# Nanobody substitutions at the surface of Darcynin 2

The target is Darcynin 2, a bacterial protein, and the sequence used here may be a single domain of it.

Target sequence: MNIIQIVLLEFYPSWLALPRERRRAYAQGLEEIIAKHPDVKVRFCDSEAFPGSNFTDFLICETENLKSYHFMWEEIRDSTPYTQGYFKIKDVIMGAENAFQSYEKENLNL

Starting nanobody (VHH): EVQLVESGGGLVQAGGSLRLFCAASGFTDRTPPTSWLRQAPGKRREWVALIGSSDNLRYADSVKDRFTISRDNAKNTVSLQMNSLKPEDTAIYFCVRMVKTGGWDFGTNSFYWGQGTQVTVSS

Structure prediction before any mutation:
Amino acid sequence: MNIIQIVLLEFYPSWLALPRERRRAYAQGLEEIIAKHPDVKVRFCDSEAFPGSNFTDFLICETENLKSYHFMWEEIRDSTPYTQGYFKIKDVIMGAENAFQSYEKENLNL
Amino acid sequence: EVQLVESGGGLVQAGGSLRLFCAASGFTDRTPPTSWLRQAPGKRREWVALIGSSDNLRYADSVKDRFTISRDNAKNTVSLQMNSLKPEDTAIYFCVRMVKTGGWDFGTNSFYWGQGTQVTVSS
């Protein structure tokens, strides 16, 4: 069963104040962490240009393996850009994709 | 169109060595992050090694100092040299290539998997 995680992020002004080369280097390190967990698909979305948002960015994550999602975030929380406070997790929304349809197919043979 | 093919697996005695290869075709990027993962029977897949886009290397603690990942850009291959093999290294080994759509900032990551190559280490 595929689990979707919408992860709301806030990137602080201190992140934007970094030279572009520094931001790219930190992004490469985060990509390497993601590359260790290919069971988790990650899509990054910028929200800053849209009015009413109480967050700057969000991720859409997908996995059938929540342990991989958890370990990926353990490593991200240990990474320099997170520990230096350049961004934080504001909220997480999780749901199971097609859970009702899966129940009907598997348990009711429909 | 795009394809990853692992090879070099087989049966080996404990303490022996094997070299795995991951050949890529149809990809347009040159130095994507590439990982080796492995899955033993009845167990979850685990990450083994990574070579990053800047050729930086990372290893799982269980294989550190025994395994070496490397890249040959001329042949568009990534290799895993496995030395001092142990029975617990028995698994199907997968090559996984990460492809990012978008710029140099955060983007959407896609993963391409090979079909796997069996490594069996007998005691």

The site on the target spans a helix from A27 to K36, a loop containing P38 and D39, and a strand from K41 to D46. At the start, the nanobody's CDR1 and CDR2 face the helix, its framework meets the loop, and CDR3 reaches across to the strand. Residues are numbered sequentially along each chain, without an antibody numbering scheme.

All structures and substitution effects are computed predictions, not measurements. Each mutant is built on the running best, initially the starting nanobody, and compared with it.

Mutant 1. S35V/F111Y makes predicted binding much weaker. Binder S35 normally hydrogen-bonds to the backbone of target A35, while binder F111 rests on target I34, A35 and P38. Valine removes a bonding hydroxyl and tyrosine adds one at a nonpolar patch. Either could hurt, but the model cannot place this mutant reliably.

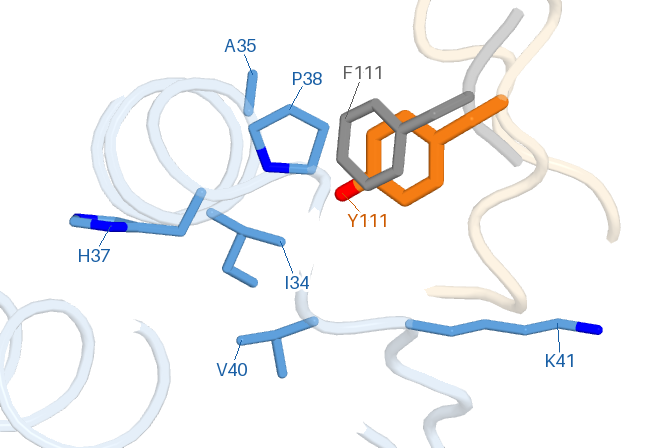
F111Y beside target I34, A35 and P38, with the old side chain gray, the new one orange and target residues blue. Dashes in these pictures mark polar contacts in a single prediction; the text goes by what most predictions agree on, which may be fewer bonds.

Mutant 2. L50I/N56D/F111D is a far poorer predicted binder, with no dependable bound structure. In the running best, binder L50 touches target E32 and A35, and binder N56 hydrogen-bonds to that same glutamate. Aspartate might repel E32 from position 56 and suit the nonpolar patch poorly at 111.

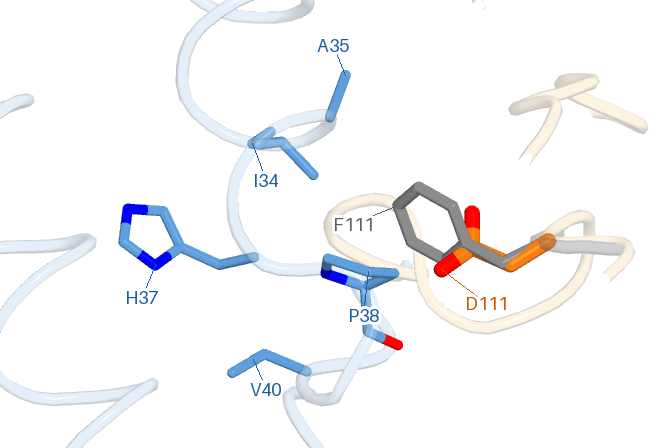
F111D, laid onto the earlier design's pose, near target I34, A35 and P38.

Mutant 3. L50F/T108A is predicted to be severely damaging. A phenyl ring may be too bulky where binder L50 meets the helix, and alanine shortens the side chain lying against target R43. How the mutant would dock is uncertain, so neither explanation can be checked.

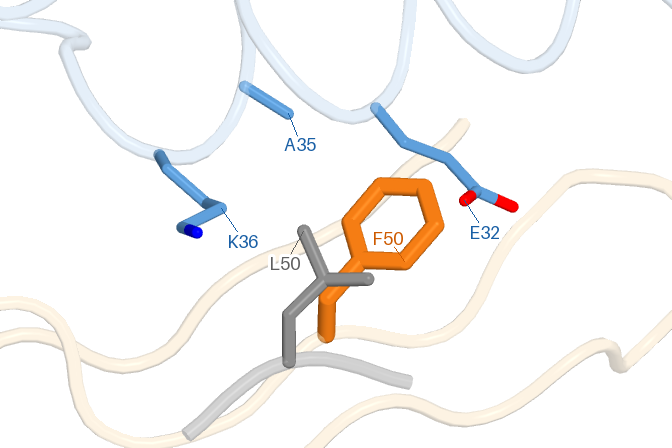
L50F beside target E32, A35 and K36.

Mutant 4. With S53W/W104G/S110D, predicted binding is much stronger, and this becomes the running best. Where serine only grazed target Q28, binder W53 covers Q28 and E32, hydrogen-bonds to E31 and bonds through its backbone to E32. Binder D110 adds a salt bridge with target K41, while G104 gives up the tryptophan's contact with target R24. The added packing and charge pairing plausibly help, but the credit cannot be divided.

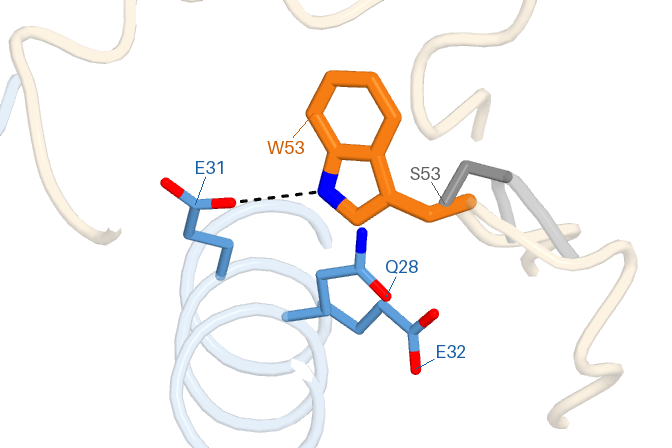
S53W beside target Q28, E31 and E32.

Mutant 5. S35T/R58E/G107D is predicted to be tolerated, with little net change, and is not kept. Binder position 58 trades salt bridges with target E32 and E75 for one with K36, although both acids stay close. Binder T35 and D107 lose their predecessors' hydrogen bonds to the target backbone at A35 and F44. The new bridge may compensate, but the contacts do not fully explain the tolerance.

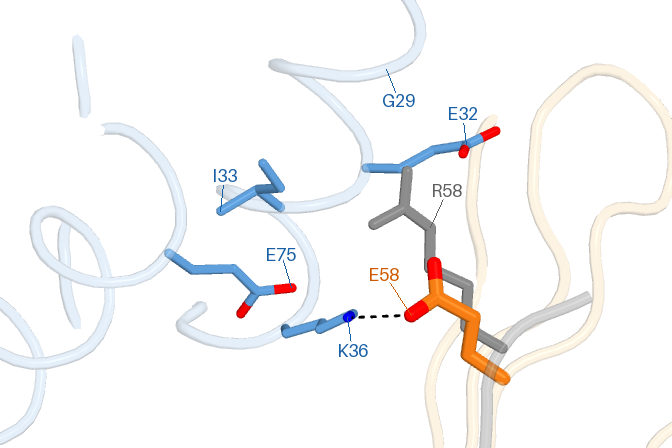
R58E among target E32, K36 and E75.

Mutant 6. The modelled interaction gets much weaker with M98K/T108V. Binder M98 spans target E31, I34 and A35, whereas lysine touches only E31, and binder K100 loses its salt bridge to that residue. Binder V108 still lies against target R43. Lost nonpolar packing at 98 is a likely cause, though it is not isolated.

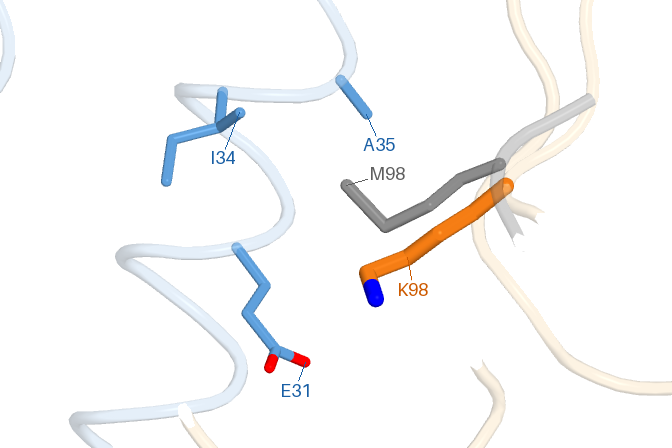
M98K beside target E31, I34 and A35.

Mutant 7. G52S/M98G/G107V is a much poorer predicted binder. Glycine removes the methionine's packing on the helix, and binder V107 contacts target E31 instead of pairing its backbone with F44. Binder S52 gains a hydrogen bond to target E32, but neighbouring W53 loses both of its own. The new contacts apparently cannot cover these losses.

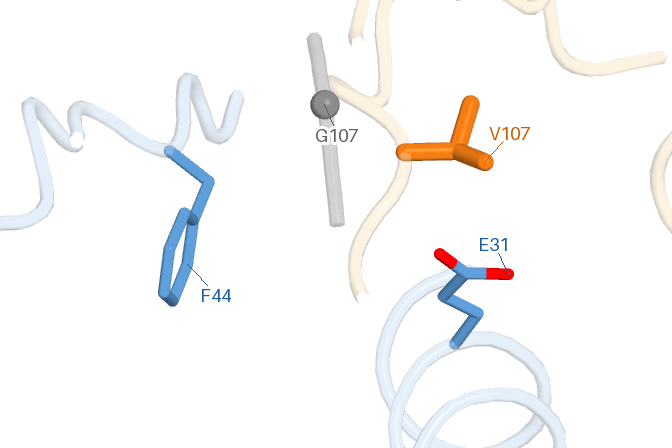
G107V with target E31 and F44.

Mutant 8. Predicted binding is weaker for N56F/N109Q. Binder F56 still touches target E32 but cannot make asparagine's hydrogen bond. Binder Q109 keeps the backbone pairing with target V42 and adds a hydrogen bond to E31. Depriving E32 of a polar partner may outweigh that gain.

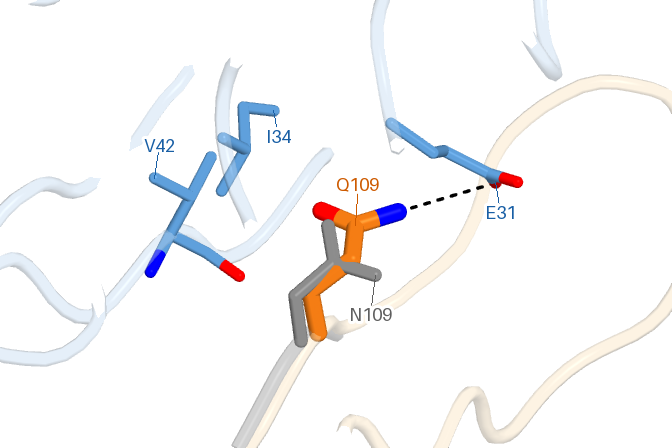
N109Q beside target E31, I34 and V42.

Mutant 9. G52R alone is predicted to be highly damaging. Binder G52 just brushes target E32, so a positive charge looks attractive, yet no reliable complex emerges. There may be too little room for arginine, or the loop may depend on glycine's flexibility.

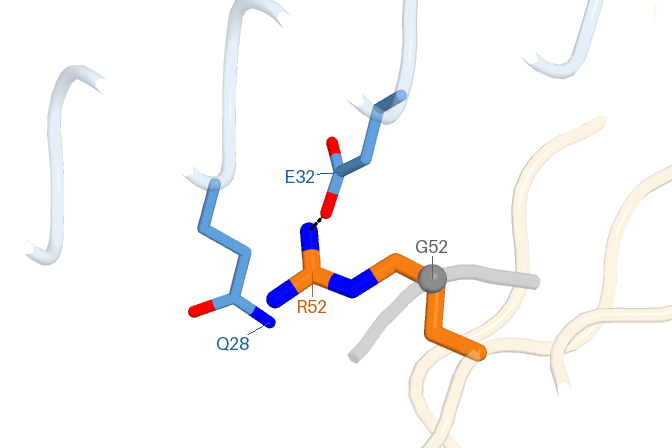
G52R near target Q28 and E32.

Mutant 10. F106Y/N109Y is a better predicted binder and is carried forward. The binder's ring at 106 leaves target F11, W15, A27 and L30 to lie along F44, C45 and D46, hydrogen-bonding to D57. Binder Y109 retains the backbone pairing with target V42, packs against E31, I34 and V42, and hydrogen-bonds to E31. Tyrosine's combination of ring and hydroxyl seems to suit this partly polar surface.

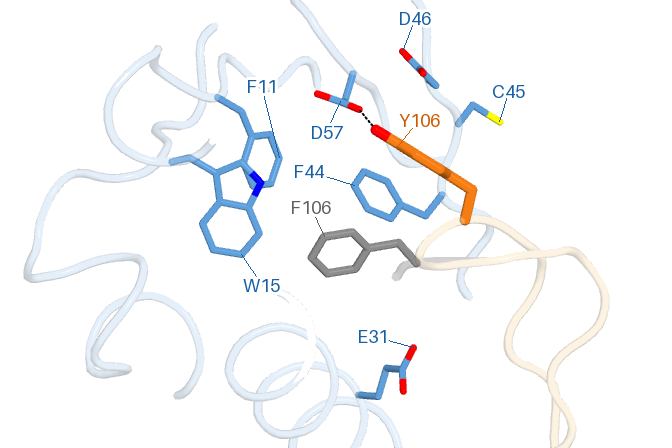
F106Y among target F11, W15, F44, C45, D46 and D57.

Mutant 11. W53R makes the modelled interaction stronger and joins the running best. Tryptophan's hydrogen bonds give way to packing and a salt bridge with target E31, which binder K100 releases. K100 also no longer sits near the like-charged target R24, and binder S54 gains a hydrogen bond to target Q28. The benefit may come from this wider rearrangement around the acidic helix.

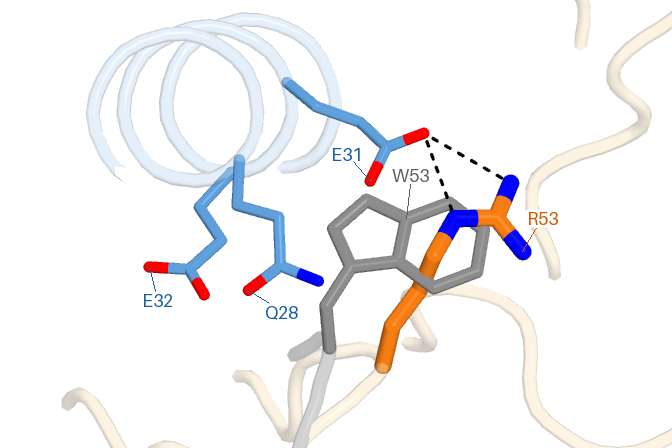
W53R beside target Q28, E31 and E32.

Mutant 12. Y106F leaves predicted binding about the same, so tyrosine stays. The ring gives up its hydrogen bond to target D57 and returns to the nonpolar cluster around F11 and W15. Meanwhile, binder K100 takes over from R53 in pairing with target E31. Both arrangements appear workable, suggesting that N109Y mattered more in mutant 10.

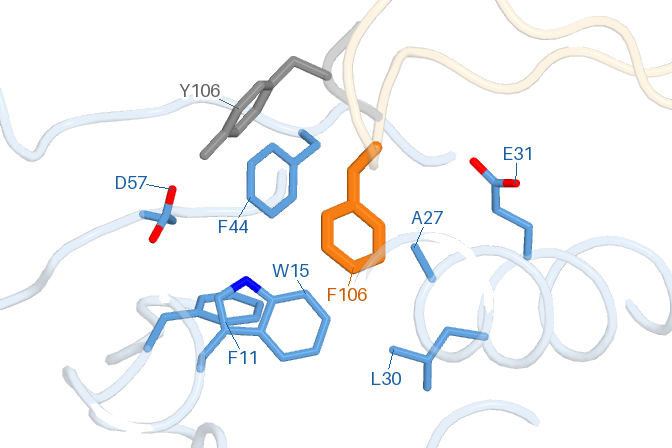
Y106F among target F11, W15, A27, L30, F44 and D57.

Mutant 13. For G52E/M98L, predicted binding is far weaker. Binder E52 puts a negative charge against target E32, and binder L98 misses target I34. More distant contacts also disappear, including the salt bridge from binder R45 to target D39. Repulsion and poorer packing may together unsettle the interface.

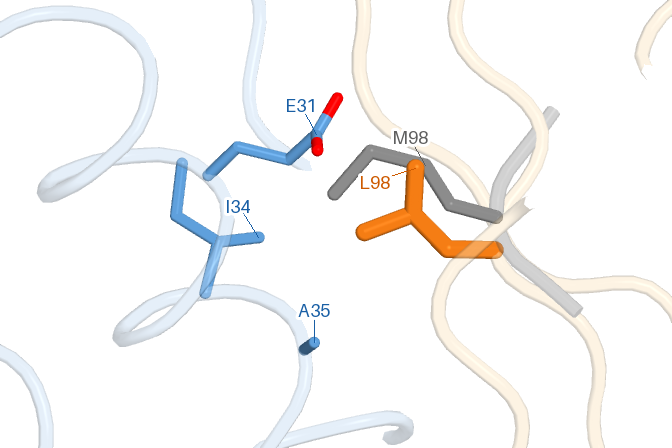
M98L beside target E31, I34 and A35.

Mutant 14. R53K gives a poorer predicted binder. Lysine keeps the charge but loses arginine's packing and salt bridge with target E31, and only skims Q28. Charge alone seems insufficient, perhaps because lysine lacks arginine's reach and broad, flat tip.

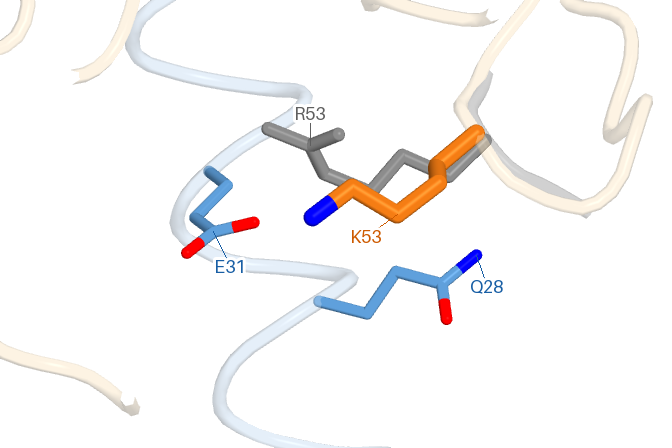
R53K near target Q28 and E31.

Mutant 15. With R53F, the modelled interaction gets weaker. The ring covers target Q28, E31 and E32 but cannot form a salt bridge, and binder S54 loses its bond to Q28. Binder K100 pairs with E31 again, apparently without making up the difference. Both aromatics tried here rank below arginine.

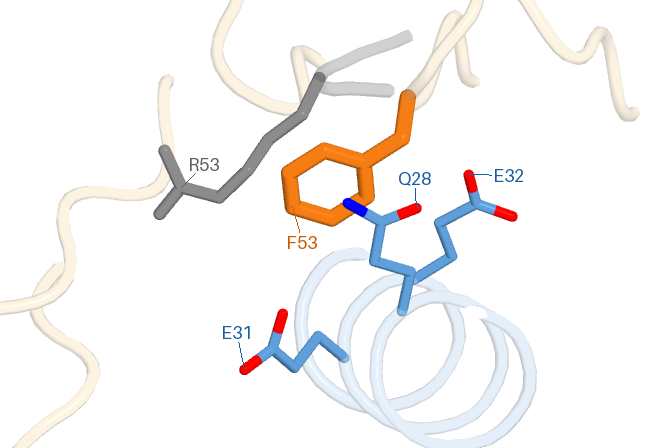
R53F beside target Q28, E31 and E32.

Mutant 16. T31N/R53S/Y106F is predicted to be roughly neutral and is not adopted. Binder position 31 makes no lasting contact either way. Serine at 53 gives up the bridge to target E31, but binder K100 supplies one, and F106 returns to the nonpolar cluster. This resembles mutant 12, so arginine may matter less when position 106 is phenylalanine.

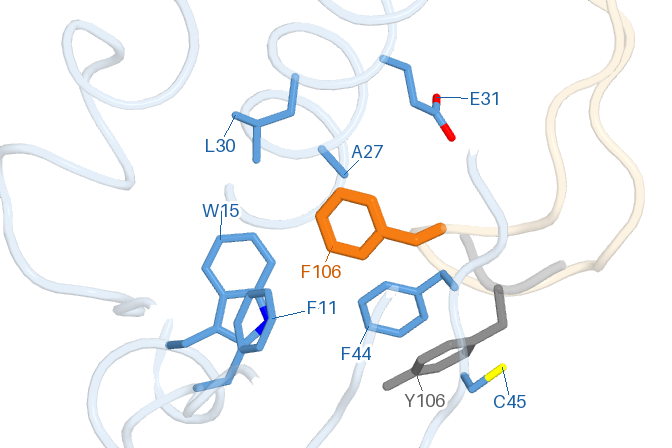
Y106F with target F11, W15, A27, L30, F44 and C45.

Mutant 17. S54E is predicted to be tolerated, with no clear gain, and the running best is unchanged. The binder's hydrogen bond to target Q28 dwindles to a glancing contact, which suggests that this bond contributes little.

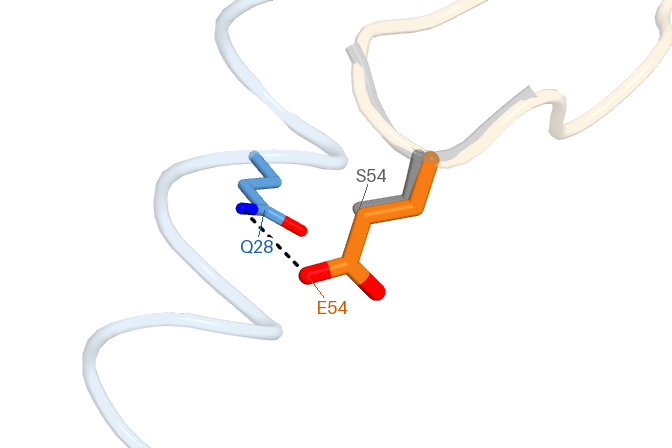
S54E beside target Q28.

Mutant 18. S54Y/Y109N/F111S makes predicted binding much weaker. Binder Y54 still bonds to target Q28, but binder N109 retains only the backbone pairing with target V42. Binder S111 touches target P38 while losing I34 and A35. Removing two rings from adjoining surfaces is the likeliest cause.

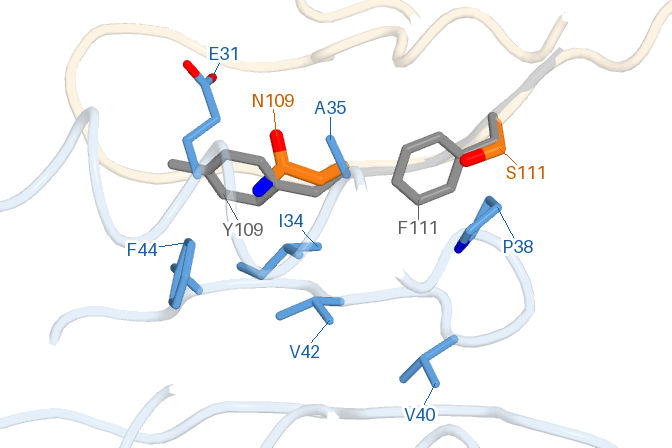
Y109N and F111S with target E31, I34, A35, P38 and V42.

The best design overall is mutant 11, a far better predicted binder than the start, from which it differs by S53R/W104G/F106Y/N109Y/S110D.

Final sequence: EVQLVESGGGLVQAGGSLRLFCAASGFTDRTPPTSWLRQAPGKRREWVALIGRSDNLRYADSVKDRFTISRDNAKNTVSLQMNSLKPEDTAIYFCVRMVKTGGGDYGTYDFYWGQGTQVTVSS

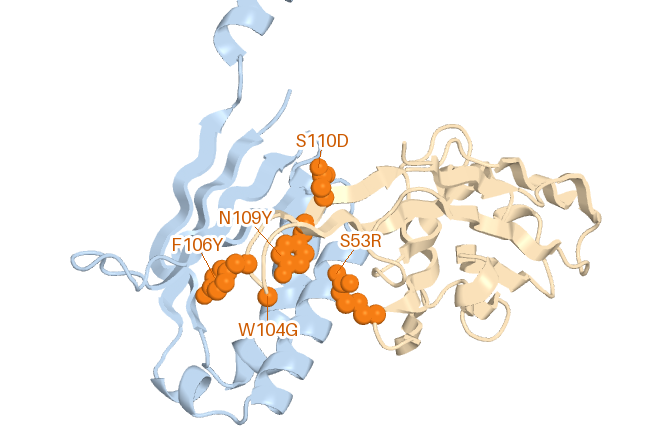
The final complex, with the target pale blue, the binder pale orange and side chains that differ from the start as orange spheres.

Against this target, the predictions favor a nonpolar core over I34, A35 and P38, supplied by binder M98 and F111 alongside the unvaried L37, V96 and W113. Along the target strand, they favor CDR3 backbone pairing, tyrosine at 109, and either tyrosine or phenylalanine at 106. Around the core, the preferred design matches charges: binder R53 with target E31, binder D110 with target K41, and binder R45 with target D39. Arginine outranks lysine and the aromatics tried at 53, although serine is tolerated in a mutant carrying F106. Binder positions 54 and 58 appear more forgiving.

The predictions also favor keeping binder G52, L50 and N56 beside target E32. They argue against bulky or charged residues at 52 and against small or polar replacements at 98 and 111, with the caution that most of this evidence comes from substitutions made together.